Edits to a minibinder against YmgD

The target is the YmgD protein from Roseobacteraceae, possibly a single domain of it.

Target sequence: MHNIIKIAAVAAVALTASSASAQMDAEMSRILDAAMPYMHHSCESVLANYGEDENQVAEIVRLMVAVSLFNREYNIEAMFPDETERATLKDKFTAALEEKCEADPNTLLAGAVDAAVEDAVH

Starting minibinder: NRARRYFRFAQENPDLFEEFRDRALDSDDDEFIEILREFLRSNDERRILIEFLIFLYRRYGGDDEDDVDIDNDDDLRRFIRFLRRLFRRARRAR

Folding the sequences together gives this model.
Amino acid sequence: MHNIIKIAAVAAVALTASSASAQMDAEMSRILDAAMPYMHHSCESVLANYGEDENQVAEIVRLMVAVSLFNREYNIEAMFPDETERATLKDKFTAALEEKCEADPNTLLAGAVDAAVEDAVH
Amino acid sequence: NRARRYFRFAQENPDLFEEFRDRALDSDDDEFIEILREFLRSNDERRILIEFLIFLYRRYGGDDEDDVDIDNDDDLRRFIRFLRRLFRRARRAR
Repeated sequence: MHNIIKIAAVAAVALTASSASAQMDAEMSRILDAAMPYMHHSCESVLANYGEDENQVAEIVRLMVAVSLFNREYNIEAMFPDETERATLKDKFTAALEEKCEADPNTLLAGAVDAAVEDAVH
Repeated sequence: NRARRYFRFAQENPDLFEEFRDRALDSDDDEFIEILREFLRSNDERRILIEFLIFLYRRYGGDDEDDVDIDNDDDLRRFIRFLRRLFRRARRAR
């Protein structure tokens, strides 16, 4: 329970990332290479393997969010230009990820993150 | 980009990944070989899943790994050993 909340809390930072469009392909490749070693983890197993390092867990989730946003072609700053809207979005994402990981701790974390991104933006 | 496509596939098909992982961990070597061959012969998401796992195997499985030959039992046993190690790290402790 506390560990699932820890995942969601650190993940909220990931929604603020942005990049210059001229570097998009290089940035995507770097993000994918960094995320790929973790793609096989469930919600629970990422905490079991990396839960002692809060910054690493946050980075893992942030990478998965970035892949989701790139694959869905979402530009959060354009879609939610008001800072209050983006703060609400972070709360919605956090709650959605917590719900999905609590419902099935063995689900693929990358899949739960992607579903939580979709829930948060709609 | 092949890595982007496989990561998207995993994010879009978490239930298939979880189902395959659970079947793989509950099977012996002979049964797991049959599951791998079944999935590789399909024309749907199950084939893509195994192709993705082979991509991971080539990238993380060892220094001198050739492609997995579906008809070579020694290749499949090495691949199975890799998959079981991967899936045990991705599974809740019992």

All the structures and effects on binding described here come from prediction, and none from a laboratory test.

With R4D, Q11R and F55T together, predicted binding weakens sharply, and the model cannot place the binder reliably. In the starting design, binder Arg4 hydrogen-bonds to target Phe70 and Asn71, Gln11 to Met64, Ser68 and Ala110, and Phe55 rests on Met36. The edits reverse one charge, add another and remove an aromatic ring, so the loss cannot be assigned to any one of them. The starting design remains the incumbent.

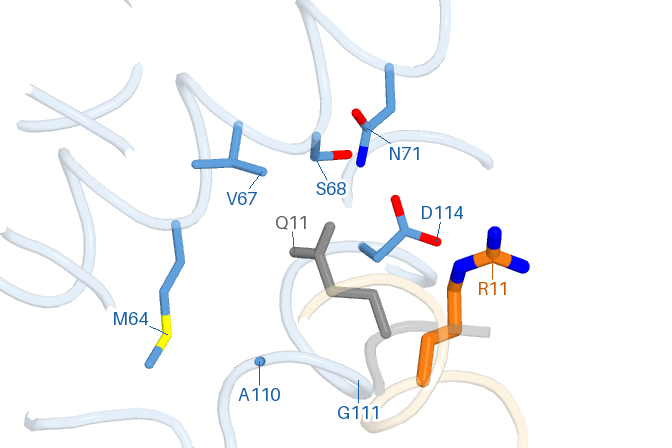
Q11R, with the old side chain in gray, the new one in orange and target residues, including Met64, Ser68 and Ala110, in blue. Only one of the repeated predictions is pictured each time, with dashes for its possible hydrogen bonds; the text counts only contacts that most of the models share.

The Y60M variant's predicted affinity is higher than the incumbent's. Binder Met60 lies against target Pro37, as the tyrosine did, while neighbouring Arg59 gains contact with target Met36. Some contacts of the binder's first helix lapse, including the hydrogen bond from Gln11 to target Ser68. A flexible, nonpolar side chain may fit this patch better than a rigid ring, though the contacts do not settle the matter. Y60M is carried forward.

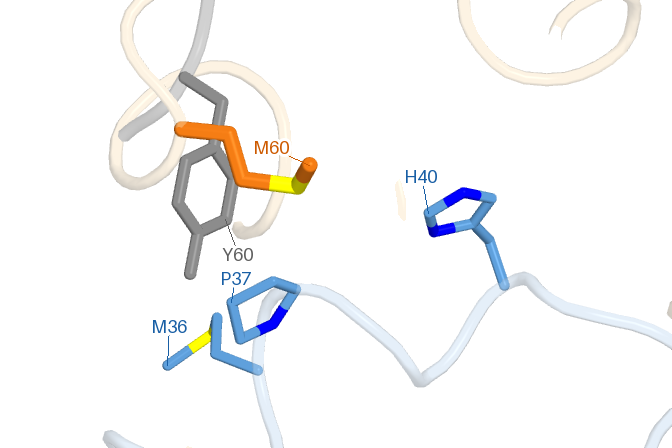
Y60M beside target Met36, Pro37 and His40.

If L56A goes ahead, the incumbent is expected to be much the better binder. Binder Leu56 sits against target Met36, which alanine scarcely reaches. Binder Phe52 picks up contact with that methionine, but Arg59 loses it. Leucine's bulk probably helps to bury Met36, and may also support the binder's own fold. The edit is dropped.

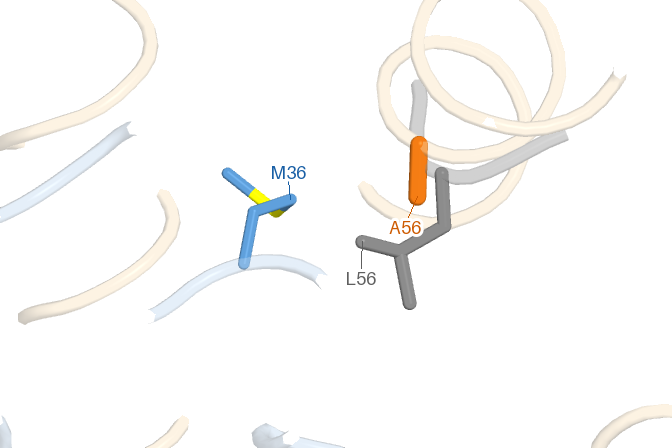
L56A and target Met36.

With R21S, predicted binding falls steeply and no dependable complex emerges. Binder Arg21, on the second helix, hydrogen-bonds to both the backbone and the side chain of Asn106 in a target loop. Serine can also form hydrogen bonds, but is presumably too short to span this gap. Arg21 stays.

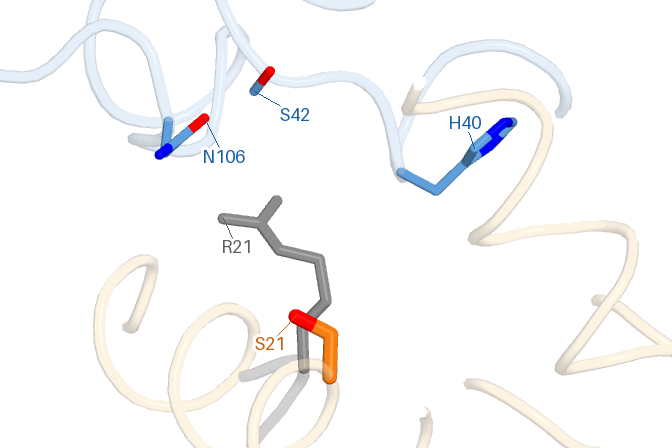
R21S with target His40, Ser42 and Asn106.

The Q11K variant's computed affinity is far below the incumbent's, and its position on the target is uncertain. Binder Gln11 hydrogen-bonds to the backbone of target Met64 and Ala110 and lies against Ser68 and Asp114. Although that aspartate might seem a partner for lysine, the site is probably too enclosed to take a charge, a reading also consistent with the earlier variant containing Q11R. Glutamine is retained.

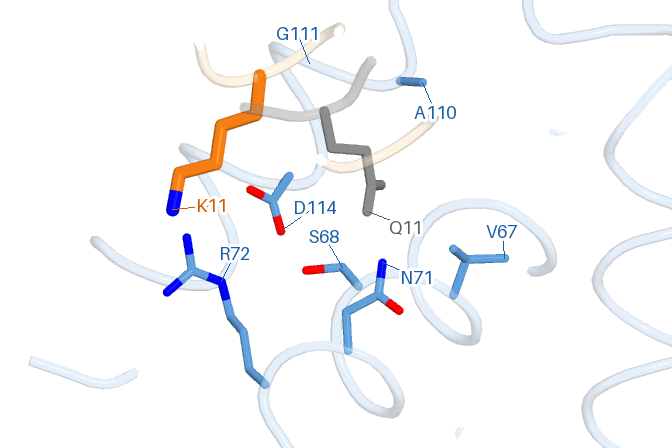
Q11K among target Val67, Ser68, Ala110 and Asp114.

If A90L is made, the incumbent is predicted to remain the stronger binder by a wide margin. Ala90, in the binder's C-terminal loop, only grazes target Ser45, and the leucine variant has no trustworthy binding mode. So light a contact does not explain the loss, although the larger side chain may crowd the loop against the target. The edit is set aside.

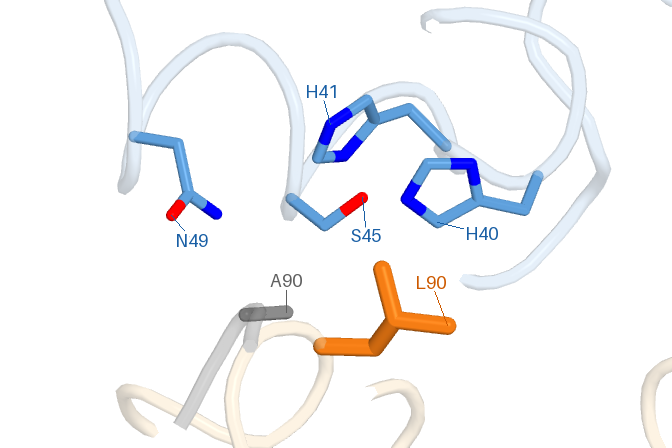
A90L near target His40, His41, Ser45 and Asn49.

With F7Y, F17W and L86Y, modelled binding is much weaker and the complex is no longer well defined. In the incumbent, binder Phe7 nestles among target Leu32, Met36, Met39 and Val67, Phe17 meets His40 and Leu108, and Leu86 also meets His40. Each replacement adds bulk and a polar group to a nonpolar side chain. Crowding is plausible, but the effects cannot be separated, and none of these edits is kept.

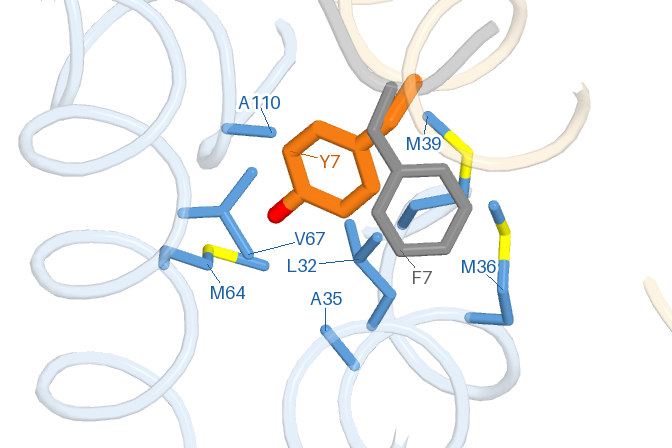
F7Y among target Leu32, Met36, Met39 and Val67.

The R4Q variant's predicted affinity is about the same as the incumbent's. Binder Arg4 lies against target Phe70 and Asn71 and hydrogen-bonds to the latter. Glutamine gives up the packing but preserves the hydrogen bond, which suggests that a polar partner for Asn71 suffices and a positive charge is unnecessary. With no clear gain, Arg4 stays.

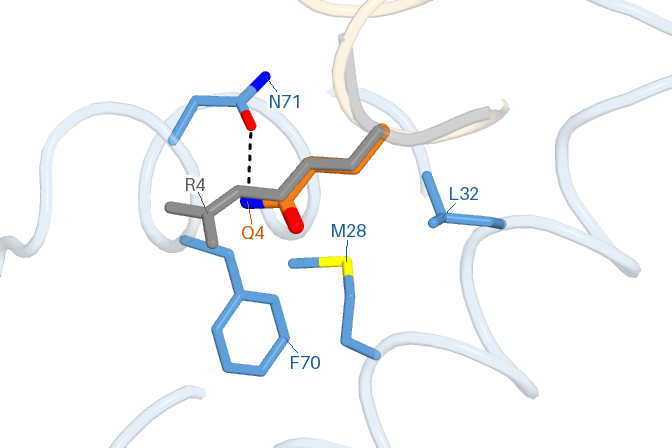
R4Q with target Met28, Leu32, Phe70 and Asn71.

If L86Q goes ahead, the incumbent is expected to bind far better than the variant. Binder Gln86 still touches target His40, as leucine did, and adds a hydrogen bond to it and, through its own backbone, to His41. The binder shifts, however, and its first helix loses Arg8's contact with target Asn71 and Gln11's bond to the Met64 backbone. The local polar gains apparently fail to offset the loss of a nonpolar side chain and the altered seating. Leu86 is retained.

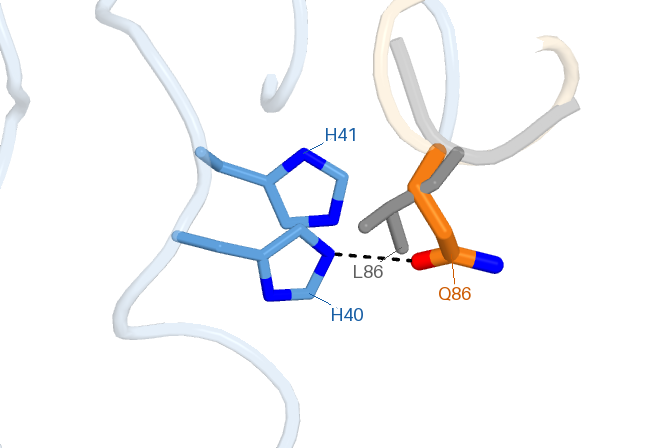
L86Q beside target His40 and His41, with the old binder laid onto the new pose.

With E18Q, predicted binding weakens. Binder Glu18 touches target Asn106 and lies close to the like charge of Asp104. Glutamine removes that repulsion and keeps the Asn106 contact, so the contacts do not account for the decline. Neutralizing this position is evidently not enough, and the edit is discarded.

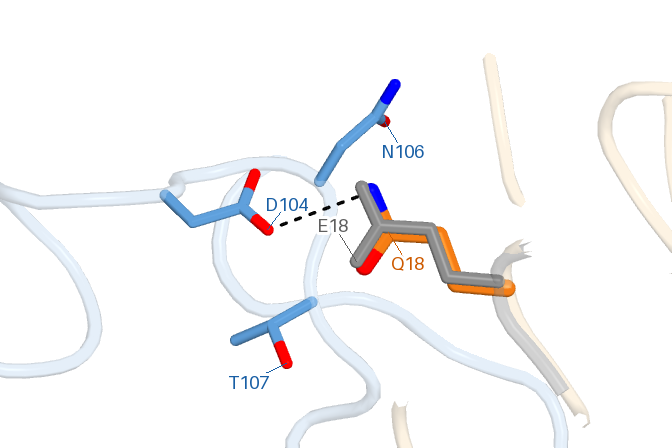
E18Q near target Asp104, Asn106 and Thr107.

The E18N variant's predicted affinity exceeds the incumbent's. Asparagine also removes the charge near target Asp104, but it engages a different part of the loop, lying against Thr107 and hydrogen-bonding to it and to the Leu108 backbone. Elsewhere, binder Asn1 reaches target Met28, and Arg21 releases the side chain of target Asn106 while holding its backbone. Since glutamine offers the same amide on a longer arm, the gain probably reflects how the shorter residue positions that group. E18N joins Y60M in the incumbent.

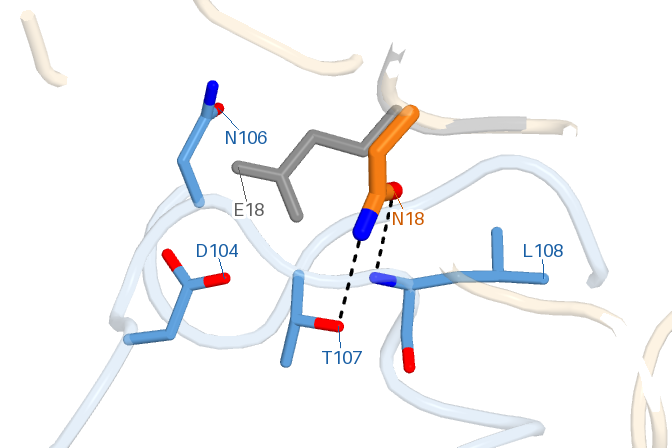
E18N with target Asp104, Asn106, Thr107 and Leu108.

If R59Q is made, the variant is expected to roughly match the incumbent. Binder Gln59 keeps the arginine's contact with target Met36 but loses its salt bridge to Asp33. Meanwhile binder Asp22 gains a hydrogen bond to target Asn106, and Ala90 leaves His40 and Ser42. The salt bridge appears dispensable, or is offset by these adjustments. Arg59 remains.

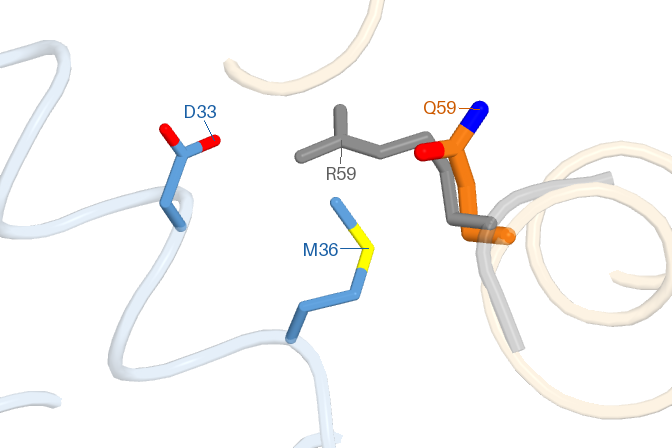
R59Q with target Asp33 and Met36.

With F7E, computed binding drops sharply, and the binder finds no convincing position. Binder Phe7 occupies the hydrophobic patch formed by target Leu32, Met36, Met39 and Val67. Glutamate removes the ring and brings a carboxylate to a surface with little to replace the water around it, which probably explains the loss. Phenylalanine is kept.

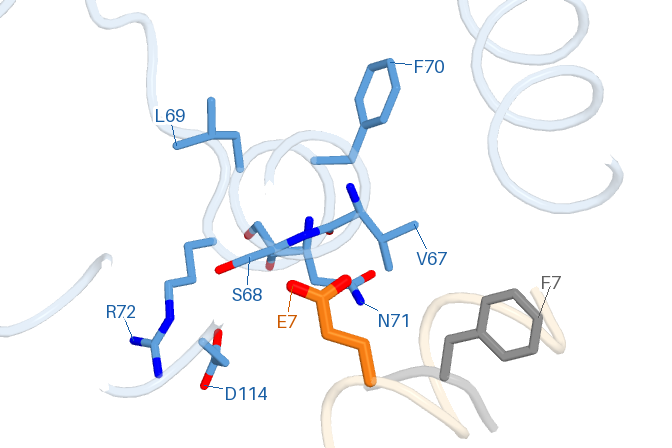
F7E near target Val67, Ser68, Phe70 and Asn71, with the variant laid onto the earlier design's pose.

The variant combining F7V, R21H and L86N has a far lower predicted affinity than the incumbent and no reliable placement. On the binder, valine offers less surface than Phe7 to the patch around target Met36, histidine has less reach than Arg21 toward the Asn106 backbone, and asparagine puts a polar group where Leu86 meets His40. Each echoes an earlier loss, but their shares are unknown. The incumbent stands.

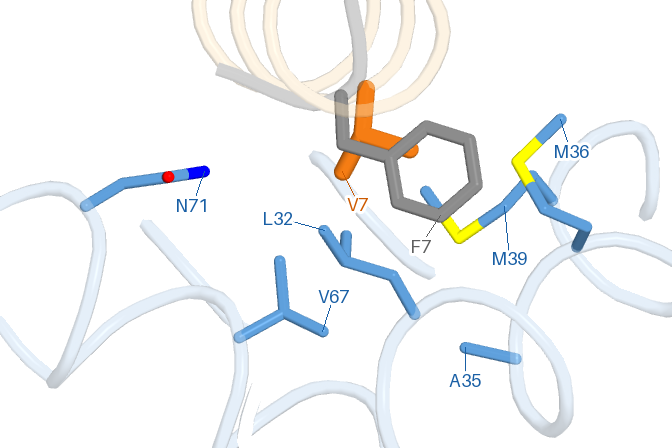
F7V among target Leu32, Met36, Met39 and Val67.

If F17V, F55W and R89T go ahead, the incumbent is predicted to be much the stronger binder, and the variant's complex is unresolved. The edits shrink binder Phe17 beside target His40 and Leu108, enlarge Phe55 against Met36, and shorten Arg89, which hydrogen-bonds to Tyr50 and, through its backbone, to Asn49. Any of these could be responsible, and none is adopted.

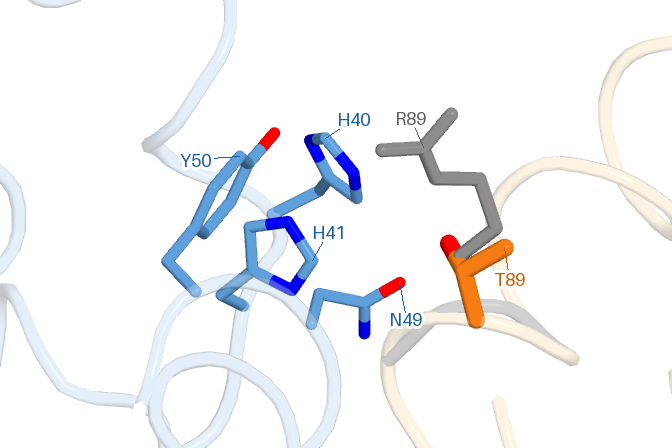
R89T near target His40, His41, Asn49 and Tyr50.

With F17M, predicted binding weakens greatly. Binder Phe17 spans target His40 and Leu108, whereas methionine touches only Leu108, which binder Pro14 now also reaches. Being hydrophobic is apparently insufficient here, and the phenyl ring's shape may be what bridges the two target residues. The earlier variants with valine or tryptophan fit this view without testing it separately. Phe17 stays.

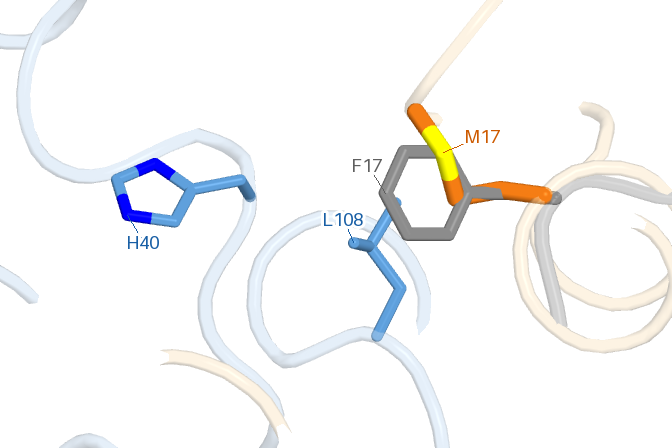
F17M with target His40 and Leu108.

The variant carrying Q11M, L86I and A90S has a higher predicted affinity than the incumbent. Binder Met11 exchanges glutamine's hydrogen bonds to the target backbone for broader packing, adding Met64 and Val67 to Ser68, Ala110 and Asp114. Binder Ile86 keeps the contact with target His40, while Ser90 leaves His40, Ser42 and Ser45 and only brushes Ala48 and Asn49. Binder Arg21 and Asp22 also gain contacts with target Asn106. Methionine is chemically well suited to its partly nonpolar pocket, but no variant isolates its contribution. All three edits are carried forward.

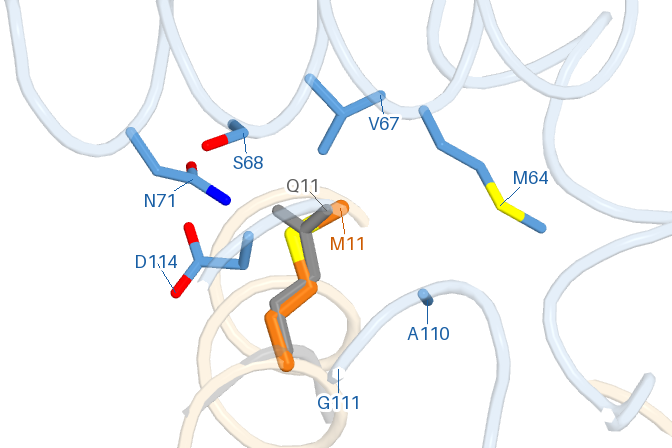
Q11M among target Met64, Val67, Ser68, Ala110 and Asp114.

If N18Q is made, the incumbent is expected to keep a large advantage in binding. Binder Gln18 hydrogen-bonds to target Asp104 but abandons asparagine's bonds to Thr107 and the Leu108 backbone. Binder Arg21 also loses its packing against target Asn106, and Met60 against Met36. As with E18Q, the extra methylene seems to misplace the amide for this loop. Asn18 is retained.

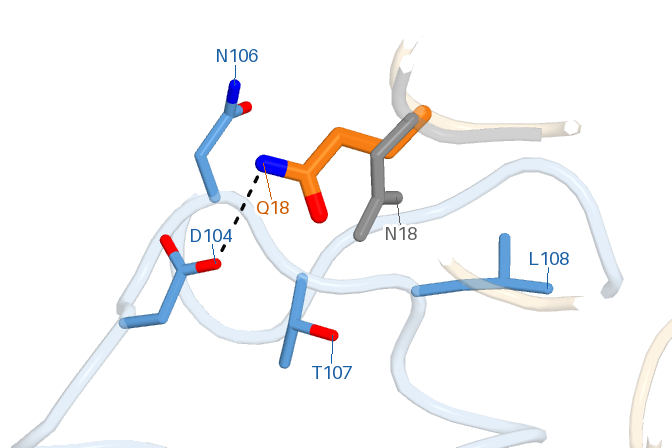
N18Q with target Asp104, Asn106, Thr107 and Leu108.

The best design overall therefore carries Q11M, E18N, Y60M, L86I and A90S. It is predicted to bind far better than the starting design, and its interface is modelled with confidence.

Final minibinder: NRARRYFRFAMENPDLFNEFRDRALDSDDDEFIEILREFLRSNDERRILIEFLIFLYRRMGGDDEDDVDIDNDDDLRRFIRFLRRIFRRSRRAR

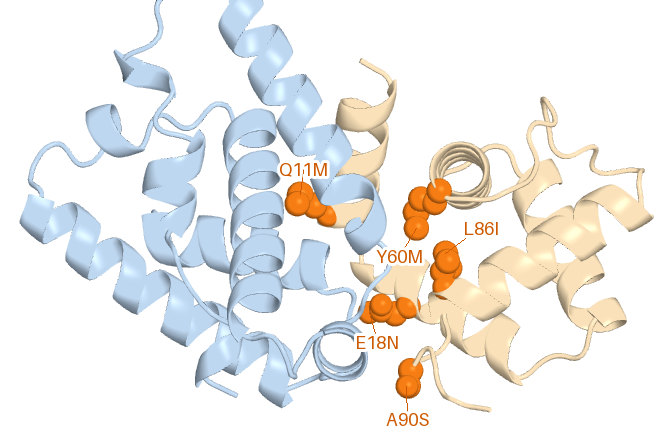
The final complex, with the target in pale blue, the binder in pale orange and the side chains that differ from the start as orange spheres.

The predictions favor a binder that covers the target's nonpolar surface with closely fitted side chains. Binder position 7 calls for phenylalanine against target Leu32, Met36, Met39 and Val67, and position 17 for phenylalanine between His40 and Leu108. Around target Met36 and Pro37, the favored binder residues are methionine at 60 and leucine at 56, although the latter makes no clear target contact in the final model and may act partly through the fold. Binder position 11 suits an uncharged residue, position 86 a branched aliphatic one and position 90 a small one. The particular choices of methionine, isoleucine and serine there are supported only as a group.

Along the target loop from Asn106 to Leu108, the predictions favor polar groups of the appropriate reach: a short asparagine at binder position 18 and a long arginine at 21. The charges of binder Arg4 and Arg59 appear less important, since glutamine at either position leaves predicted binding about the same. The changes to avoid are a charge at binder position 7 or 11, loss of the ring at 17, truncation at 21 or 56, glutamine at 18 or 86, and bulk at 90. A new hydrogen bond or a relieved repulsion does not by itself raise predicted affinity for this target, where the fit of the side chain seems to matter more.